# Reading a minibinder interface on a four-helix bundle copper-binding protein

The binder covers a largely helical surface of its target, a four-helix bundle copper-binding protein from Bacteroidota. This surface includes a short polar loop and a patch of hydrophobic side chains bordered by charged ones.

Target sequence: MIWNKAIYDTLTGCAALCDETATESSRSNDIENWYRFIFLNLDCADLCRQVAMLYVRGSENTRLLAQACIDVCEKCAGEAQQFSSERAQQVYAMCQQTILSCSKILSMSTGDEPSAPTQATPASLFYGIDLRDALYN

Starting sequence of the 80-residue minibinder: FKSELSRIALRAKGQVFKNFVEIFARENGVEAEVDAETFENFPGFVDEFSARLSPKDRRLFRFMAAKDQPYAEDIAEVLR

A model of the two together, with the target as the first chain:
């Protein structure tokens, strides 16, 4: 069974962006205005990373974390709107993409679709990848 | 043992805390250095550093430091 690489890449990309954003934002002089955003980014990164790990492992618990990830990404995106910086806009967009990816995980885990690919885009994103290399290395 | 992704996350948490300490130290006219030893006795560092801050900054700093308390030992390991 092949997991969707586009979903994995969205989750890991969001985690990296959020960690970078938290670090950059923590250099601000205005801590009282930034601390919620900083910690939401750290939380979002942790959840994205954990969902990505469970997803590629095929864990039965992936949907539980995917729902939590959606909820935190919504909070993080909402907080990002309080800031006008380019980085905050990047976080907003990435969190929205991550919400869509986690929502797809939730719909796939209901058992409504067989294991066969149902969308051309996800299947095309898996080409050229060795599943054993992706899982064990 | 930690995966590479977990190590990246722990380094980010450590760097965020270091940046907080630098800002609070500057605003309060005190000096502090954050390294692996800081996280090895995290409650001790937080108590000693916060005592040198204004009452307002002490409360805010302690609130923020509590976010890292569960990760302190792991942060120390990745900073060694």

The binder's helix 1 runs from target R49 and D46, past T23 and S26, to the loop at N29. Its helix 4 lies against target I31, E32, Y35 and F39.

Every structure and outcome here comes from computation, with no laboratory measurement behind it. Each round makes one or more replacements in the working design, the best binder so far, and is judged against it.

## Round 1: E27I

What happens when an acidic residue on binder helix 1 becomes isoleucine?

Prediction: Computed binding is essentially unchanged. Binder E27 only grazes target N29, and isoleucine finds no lasting contact, so little seems to be given up or added. The starting design remains the working design.

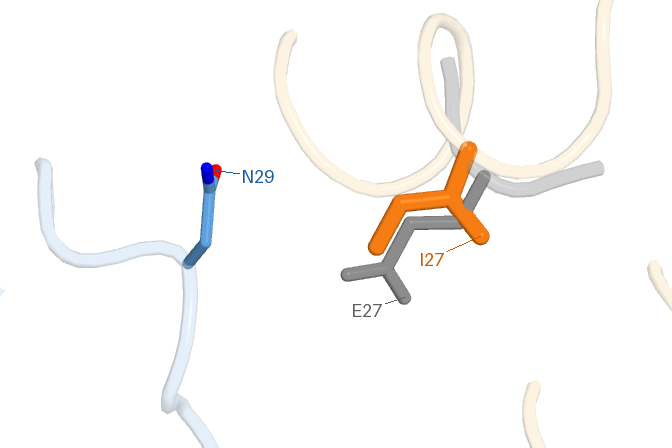
E27I is shown beside target N29, with the old side chain in gray, the new one in orange and the target in blue. Only one of the repeated predictions is pictured each time, with dashes for its possible hydrogen bonds; only those that persist from model to model count as bonds in the text.

## Round 2: A12S + R26A + K67R

How does the binder respond to two replacements on helix 1 and one on helix 4?

Prediction: Computed binding goes down, and the set is dropped. Beforehand, binder A12 rests against target D19, binder R26 hydrogen-bonds to target N29, and binder K67 lies on target F39. The variant cannot be placed reliably, so its contacts are unknown. Removing the hydrogen-bonding arginine may matter, but no single replacement can be blamed.

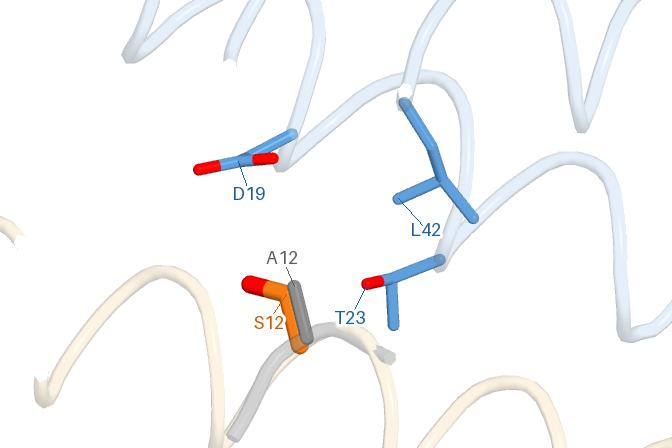
A12S is shown with target D19, T23 and L42.

## Round 3: E27R

What does reversing the charge at binder position 27 do?

Prediction: It brings a large predicted gain. Where glutamate merely brushed target N29, arginine hydrogen-bonds to that residue's backbone and forms a salt bridge with target E32. Binder K56 loses its own bridge to E32, and binder D57 comes close to that like charge, apparently at a bearable cost.

Since isoleucine made no difference here, the benefit probably comes from arginine's reach and positive charge more than from removing the acid. E27R joins the working design.

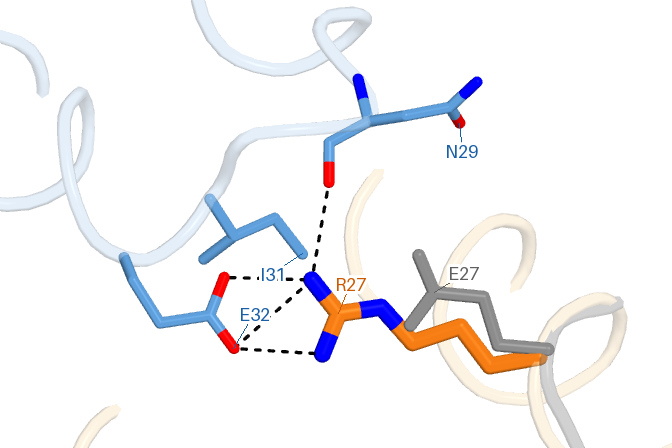
E27R is shown with target N29, I31 and E32, the old binder overlaid on the new pose.

## Round 4: F63W

Does a larger aromatic ring on helix 4 make a difference?

Prediction: Computed binding holds about level. Binder F63 sits against target Y35, and tryptophan extends to target F39 as well. The wider contact brings no evident advantage, so phenylalanine stays.

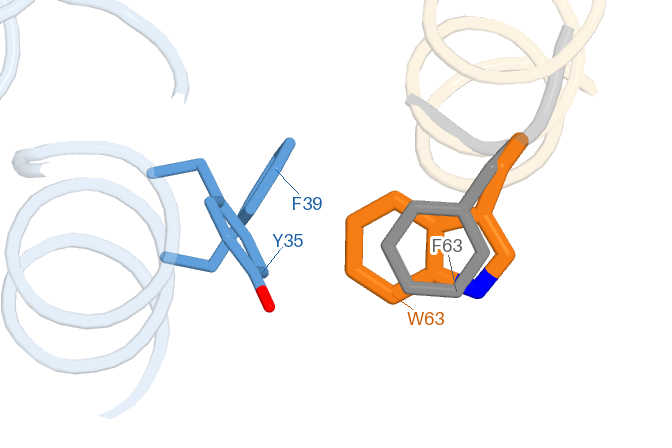
F63W is shown with target Y35 and F39.

## Round 5: A9Y

What follows when a small alanine on helix 1 becomes tyrosine?

Prediction: A large predicted loss follows. Binder A9 lies just within reach of target D19, D46 and R49, whereas tyrosine presses against target L42 and D46. The bulky ring may crowd this charged area or shield D46 from water. Alanine is retained.

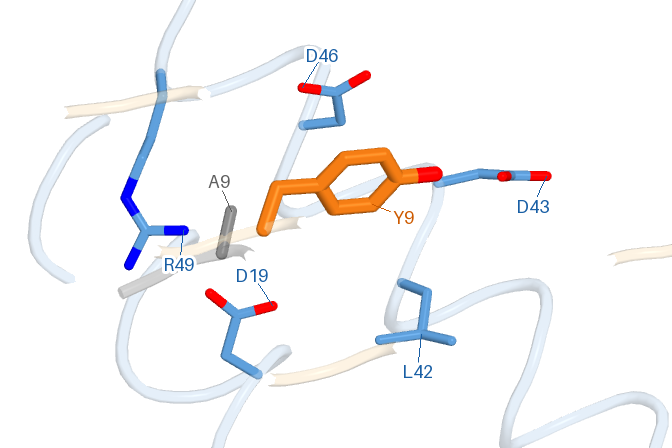
A9Y is shown among target D19, L42, D43, D46 and R49.

## Round 6: I8D + V16L + K67D

How do two new aspartates and a longer hydrophobic side chain fare together?

Prediction: Computed binding falls sharply, and none is kept. In the working design, binder I8 skims target D19, binder V16 nestles among target residues including A22, S26 and L42, and binder K67 meets target F39.

The variant has no dependable pose. Leucine might overfill the space around position 16, and the aspartates might be repelled by the target's acids, but these explanations cannot be separated.

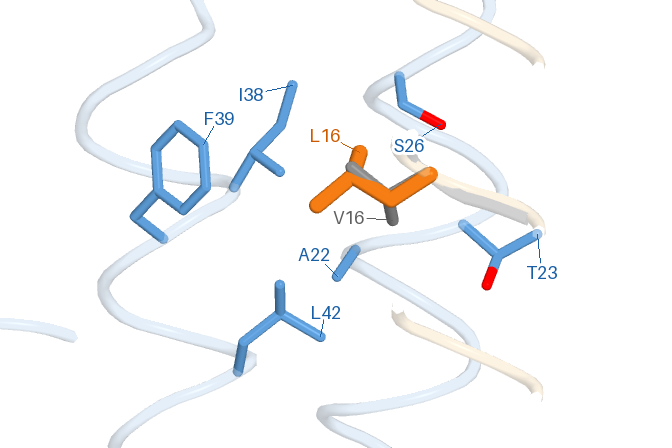
V16L is overlaid on the earlier design's pose, with target A22, T23, S26, I38, F39 and L42.

## Round 7: A9S + Q15R + N19Q

What is the effect of three polar replacements along helix 1?

Prediction: The result is a large predicted loss, so the working design stands. Binder S9 adds hydrogen bonds to target D46 and R49, and binder R15 lies on target T23 as glutamine did. Binder Q19 keeps asparagine's hydrogen bonds to the target's T23 backbone and S26.

These contacts do not explain the loss. The longer side chain at position 19 could be strained in making the same bonds, although this round does not isolate it.

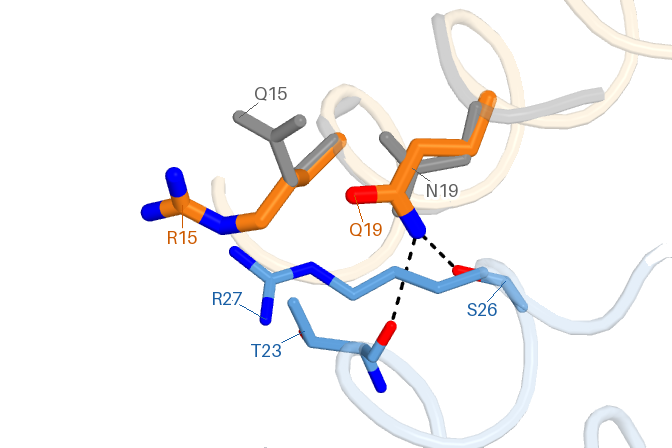
N19Q and Q15R are shown with target T23, S26 and R27.

## Round 8: Y71W

Does exchanging tyrosine for tryptophan on helix 4 matter?

Prediction: Computed binding goes down. Neither ring has a persistent contact with the target, and elsewhere binder M64 picks up a contact with target Y35. The cause is not apparent from the interface. Binder Y71 stays.

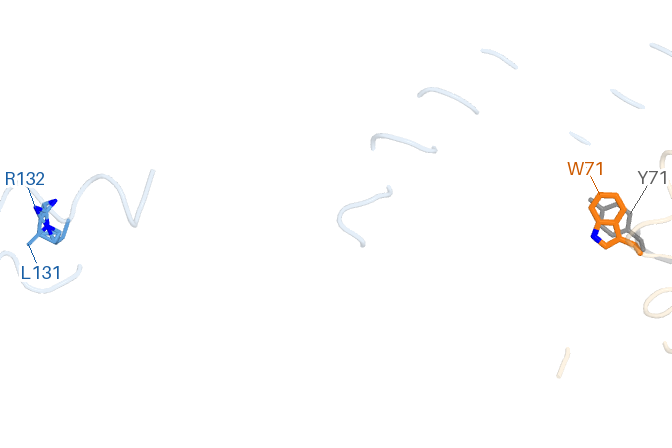
Y71W is shown with target L131 and R132.

## Round 9: K2Y + L5Y + D74I

What comes of two tyrosines near the binder's N-terminus and an isoleucine on helix 4?

Prediction: Together they give a predicted loss and are set aside. Binder position 5 touches target R49 as either leucine or tyrosine, while positions 2, in a loop, and 74 have no stable target contact before or after. The binder shifts on the target, which may contribute, though the shift cannot be traced to one replacement.

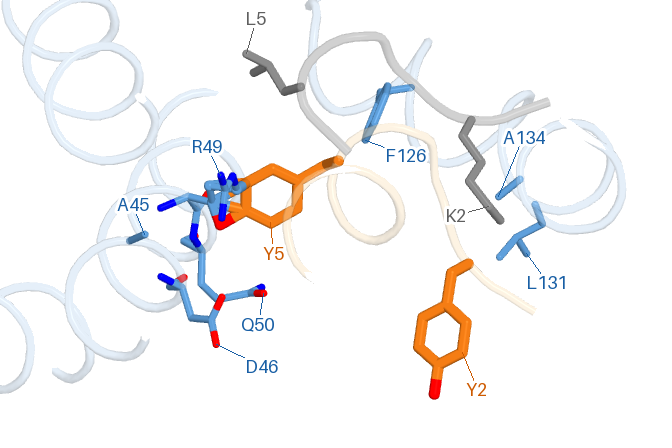
L5Y and K2Y are shown with target residues including D46, R49, Q50 and F126.

## Round 10: D68L

How does the design fare when an aspartate on helix 4 becomes leucine?

Prediction: Computed binding goes up. Binder D68 has no regular partner on the target, but leucine settles against target F39. Covering an aromatic ring with a nonpolar side chain plausibly extends the hydrophobic interface. Meanwhile, target I31 gains contact with binder F20 and loses it with binder I23. The working design now carries E27R + D68L.

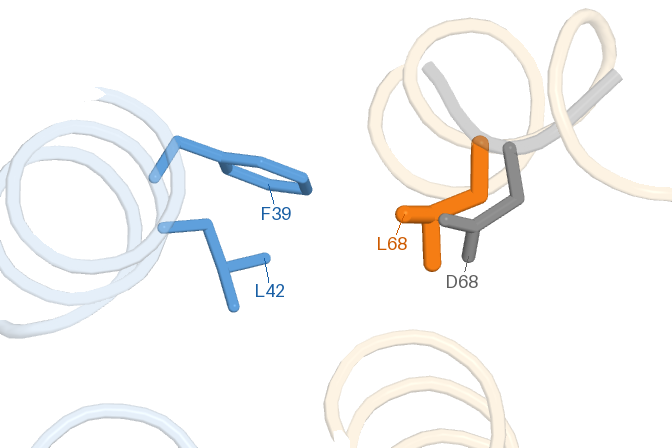
D68L is shown with target F39 and L42.

## Round 11: Q15R

What does arginine at binder position 15 do by itself?

Prediction: There is no appreciable change in computed binding. Glutamine and arginine both lean on target T23, perhaps because each offers a flexible stretch of methylene groups. Binder V16 loses its contact with T23 without an evident penalty. Glutamine remains in place.

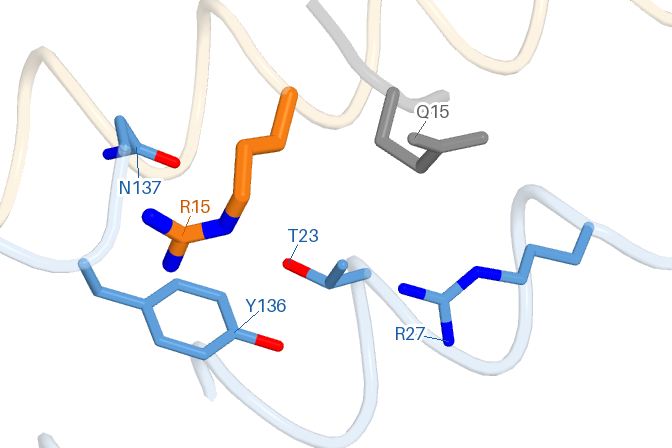
Q15R is shown with target T23, R27, Y136 and N137.

## Round 12: N19T

What happens when threonine takes the place of asparagine on helix 1?

Prediction: Computed binding drops steeply. Binder N19 hydrogen-bonds to the backbone of target T23 and to target S26. Threonine still touches the target's S26 and R27 but makes neither bond.

Its short, branched side chain probably cannot put a polar group where the amide reaches, so being polar appears insufficient here. Asparagine is kept.

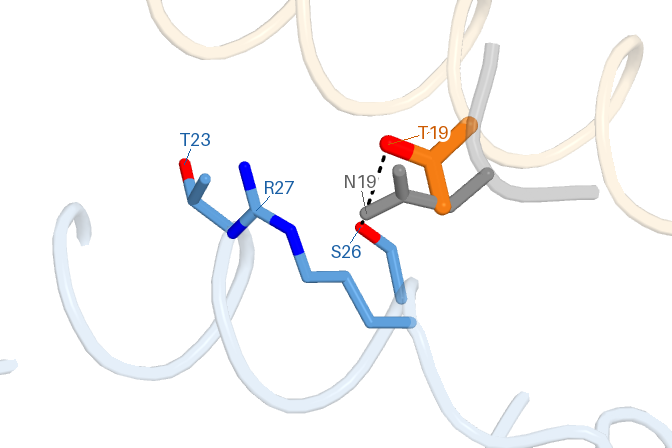
N19T is shown with target T23, S26 and R27.

## Round 13: A9S

How does serine at binder position 9 fare alone?

Prediction: Computed binding stays about the same, and alanine remains. Serine turns a glancing contact with target D46 into a hydrogen bond, and binder I8 now meets target R49. The bond may only repay the cost of taking these polar groups out of water.

With A9S and Q15R each neutral alone, suspicion for round 7 falls on N19Q. That remains an inference, since the working design has changed and replacements can interact.

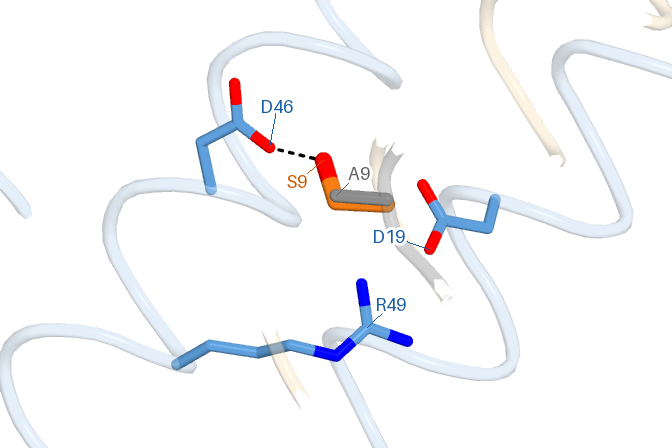
A9S is shown with target D19, D46 and R49.

## Round 14: L5I

Does moving the side chain's branch point matter at binder position 5?

Prediction: Neither a predicted gain nor a loss emerges. Both isomers lie against target R49 and M53, suggesting that this end of helix 1 accepts more than one hydrophobic shape. The working design keeps leucine.

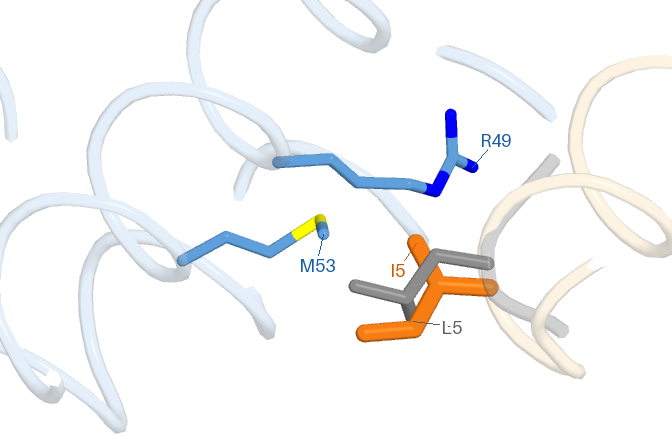
L5I is shown with target R49 and M53.

## Round 15: L5F + E22D + F24I

What if three helix 1 residues change size but stay hydrophobic or acidic?

Prediction: Computed binding is much as before, and the set is not adopted. Binder F5 preserves the contacts with target R49 and M53, binder I24 takes over phenylalanine's contact with target I31, and neither acid at position 22 engages the target. Binder I23 gains contacts with target N29 and I31, and binder L60 with target I31, to no clear net effect.

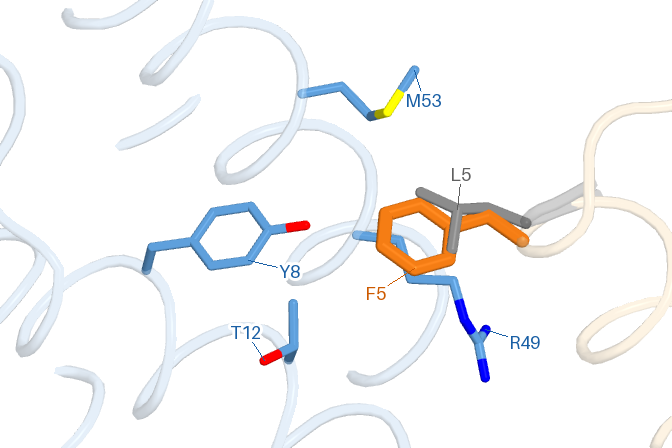
L5F is shown with target Y8, T12, R49 and M53.

## Round 16: L5M + I23V + M64L

What results from three hydrophobic exchanges across helices 1 and 4?

Prediction: The combination yields a predicted gain. Binder M5 keeps target R49 and M53 and also reaches target Y8, perhaps helped by its flexible, unbranched chain. Binder V23 touches target S28 in addition to target R27, and binder position 64 trades target I31 for Y35. The binder's own R27 regains its hydrogen bond to the backbone of target N29.

The benefit may reflect a better overall fit and cannot be assigned to one replacement. All three enter the working design.

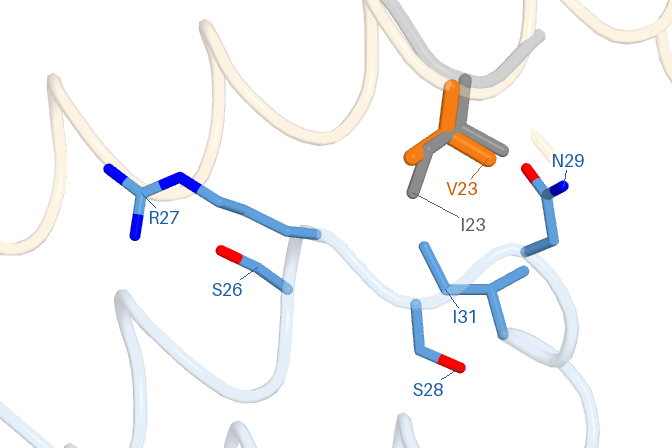
I23V is shown with target S26, R27, S28, N29 and I31.

## Round 17: A9K + N19L + R27Y

How does helix 1 respond to lysine, leucine and tyrosine at these positions?

Prediction: Computed binding goes down a long way, and the working design is unchanged. No trustworthy pose emerges, leaving only the earlier contacts as clues. Leucine cannot make the side-chain hydrogen bonds of binder N19, and tyrosine lacks the charge for a salt bridge with target E32. Lysine also adds bulk where alanine sat near target D19, D46 and R49. Any of these could contribute.

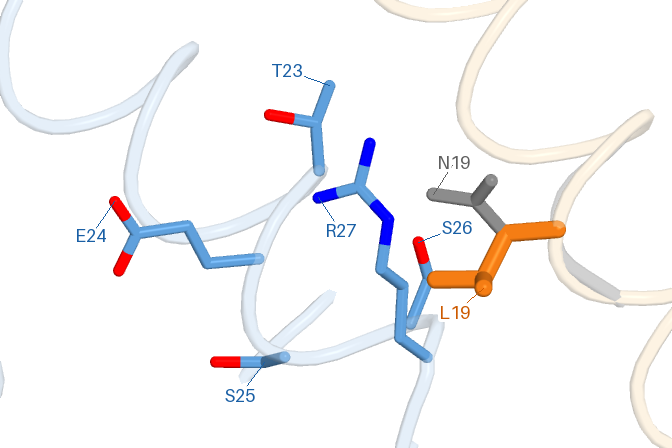
N19L is overlaid on the earlier design's pose, with target T23, E24, S25, S26 and R27.

## The design with L5M + I23V + E27R + M64L + D68L

The best design overall is the one from round 16. It has a confidently modelled interface and shows a large predicted gain over the start.

Final sequence: FKSEMSRIALRAKGQVFKNFVEVFARRNGVEAEVDAETFENFPGFVDEFSARLSPKDRRLFRFLAAKLQPYAEDIAEVLR

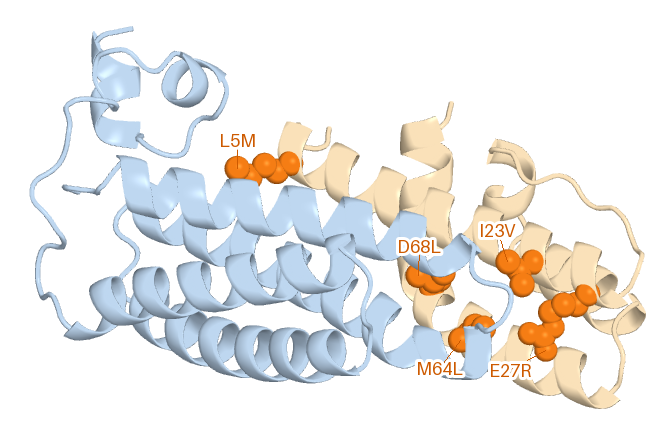
The final complex is shown with the target in pale blue, the binder in pale orange and the side chains that differ from the start as orange spheres.

## What this target wants from a binder

On helix 1, the predictions favor well-placed polar groups: asparagine at binder position 19 for the target's T23 backbone and S26, and arginine at position 27 for the target's N29 backbone and E32. Binder V16 and F20 provide the nonpolar contacts alongside, and binder K13 pairs with target D46, though none of these three is tested alone.

On helix 4, they favor leucine at position 68 against target F39, with either phenylalanine or tryptophan at 63 against target Y35. Binder M5, V23 and L64 are favored as a group. Position 5 accepts several hydrophobic shapes, and position 15 takes glutamine or arginine.

The predictions also favor keeping binder position 9 small, as alanine or serine. They argue against a bulky ring there, against giving up the asparagine at 19 and, for reasons the contacts leave open, against tryptophan at 71.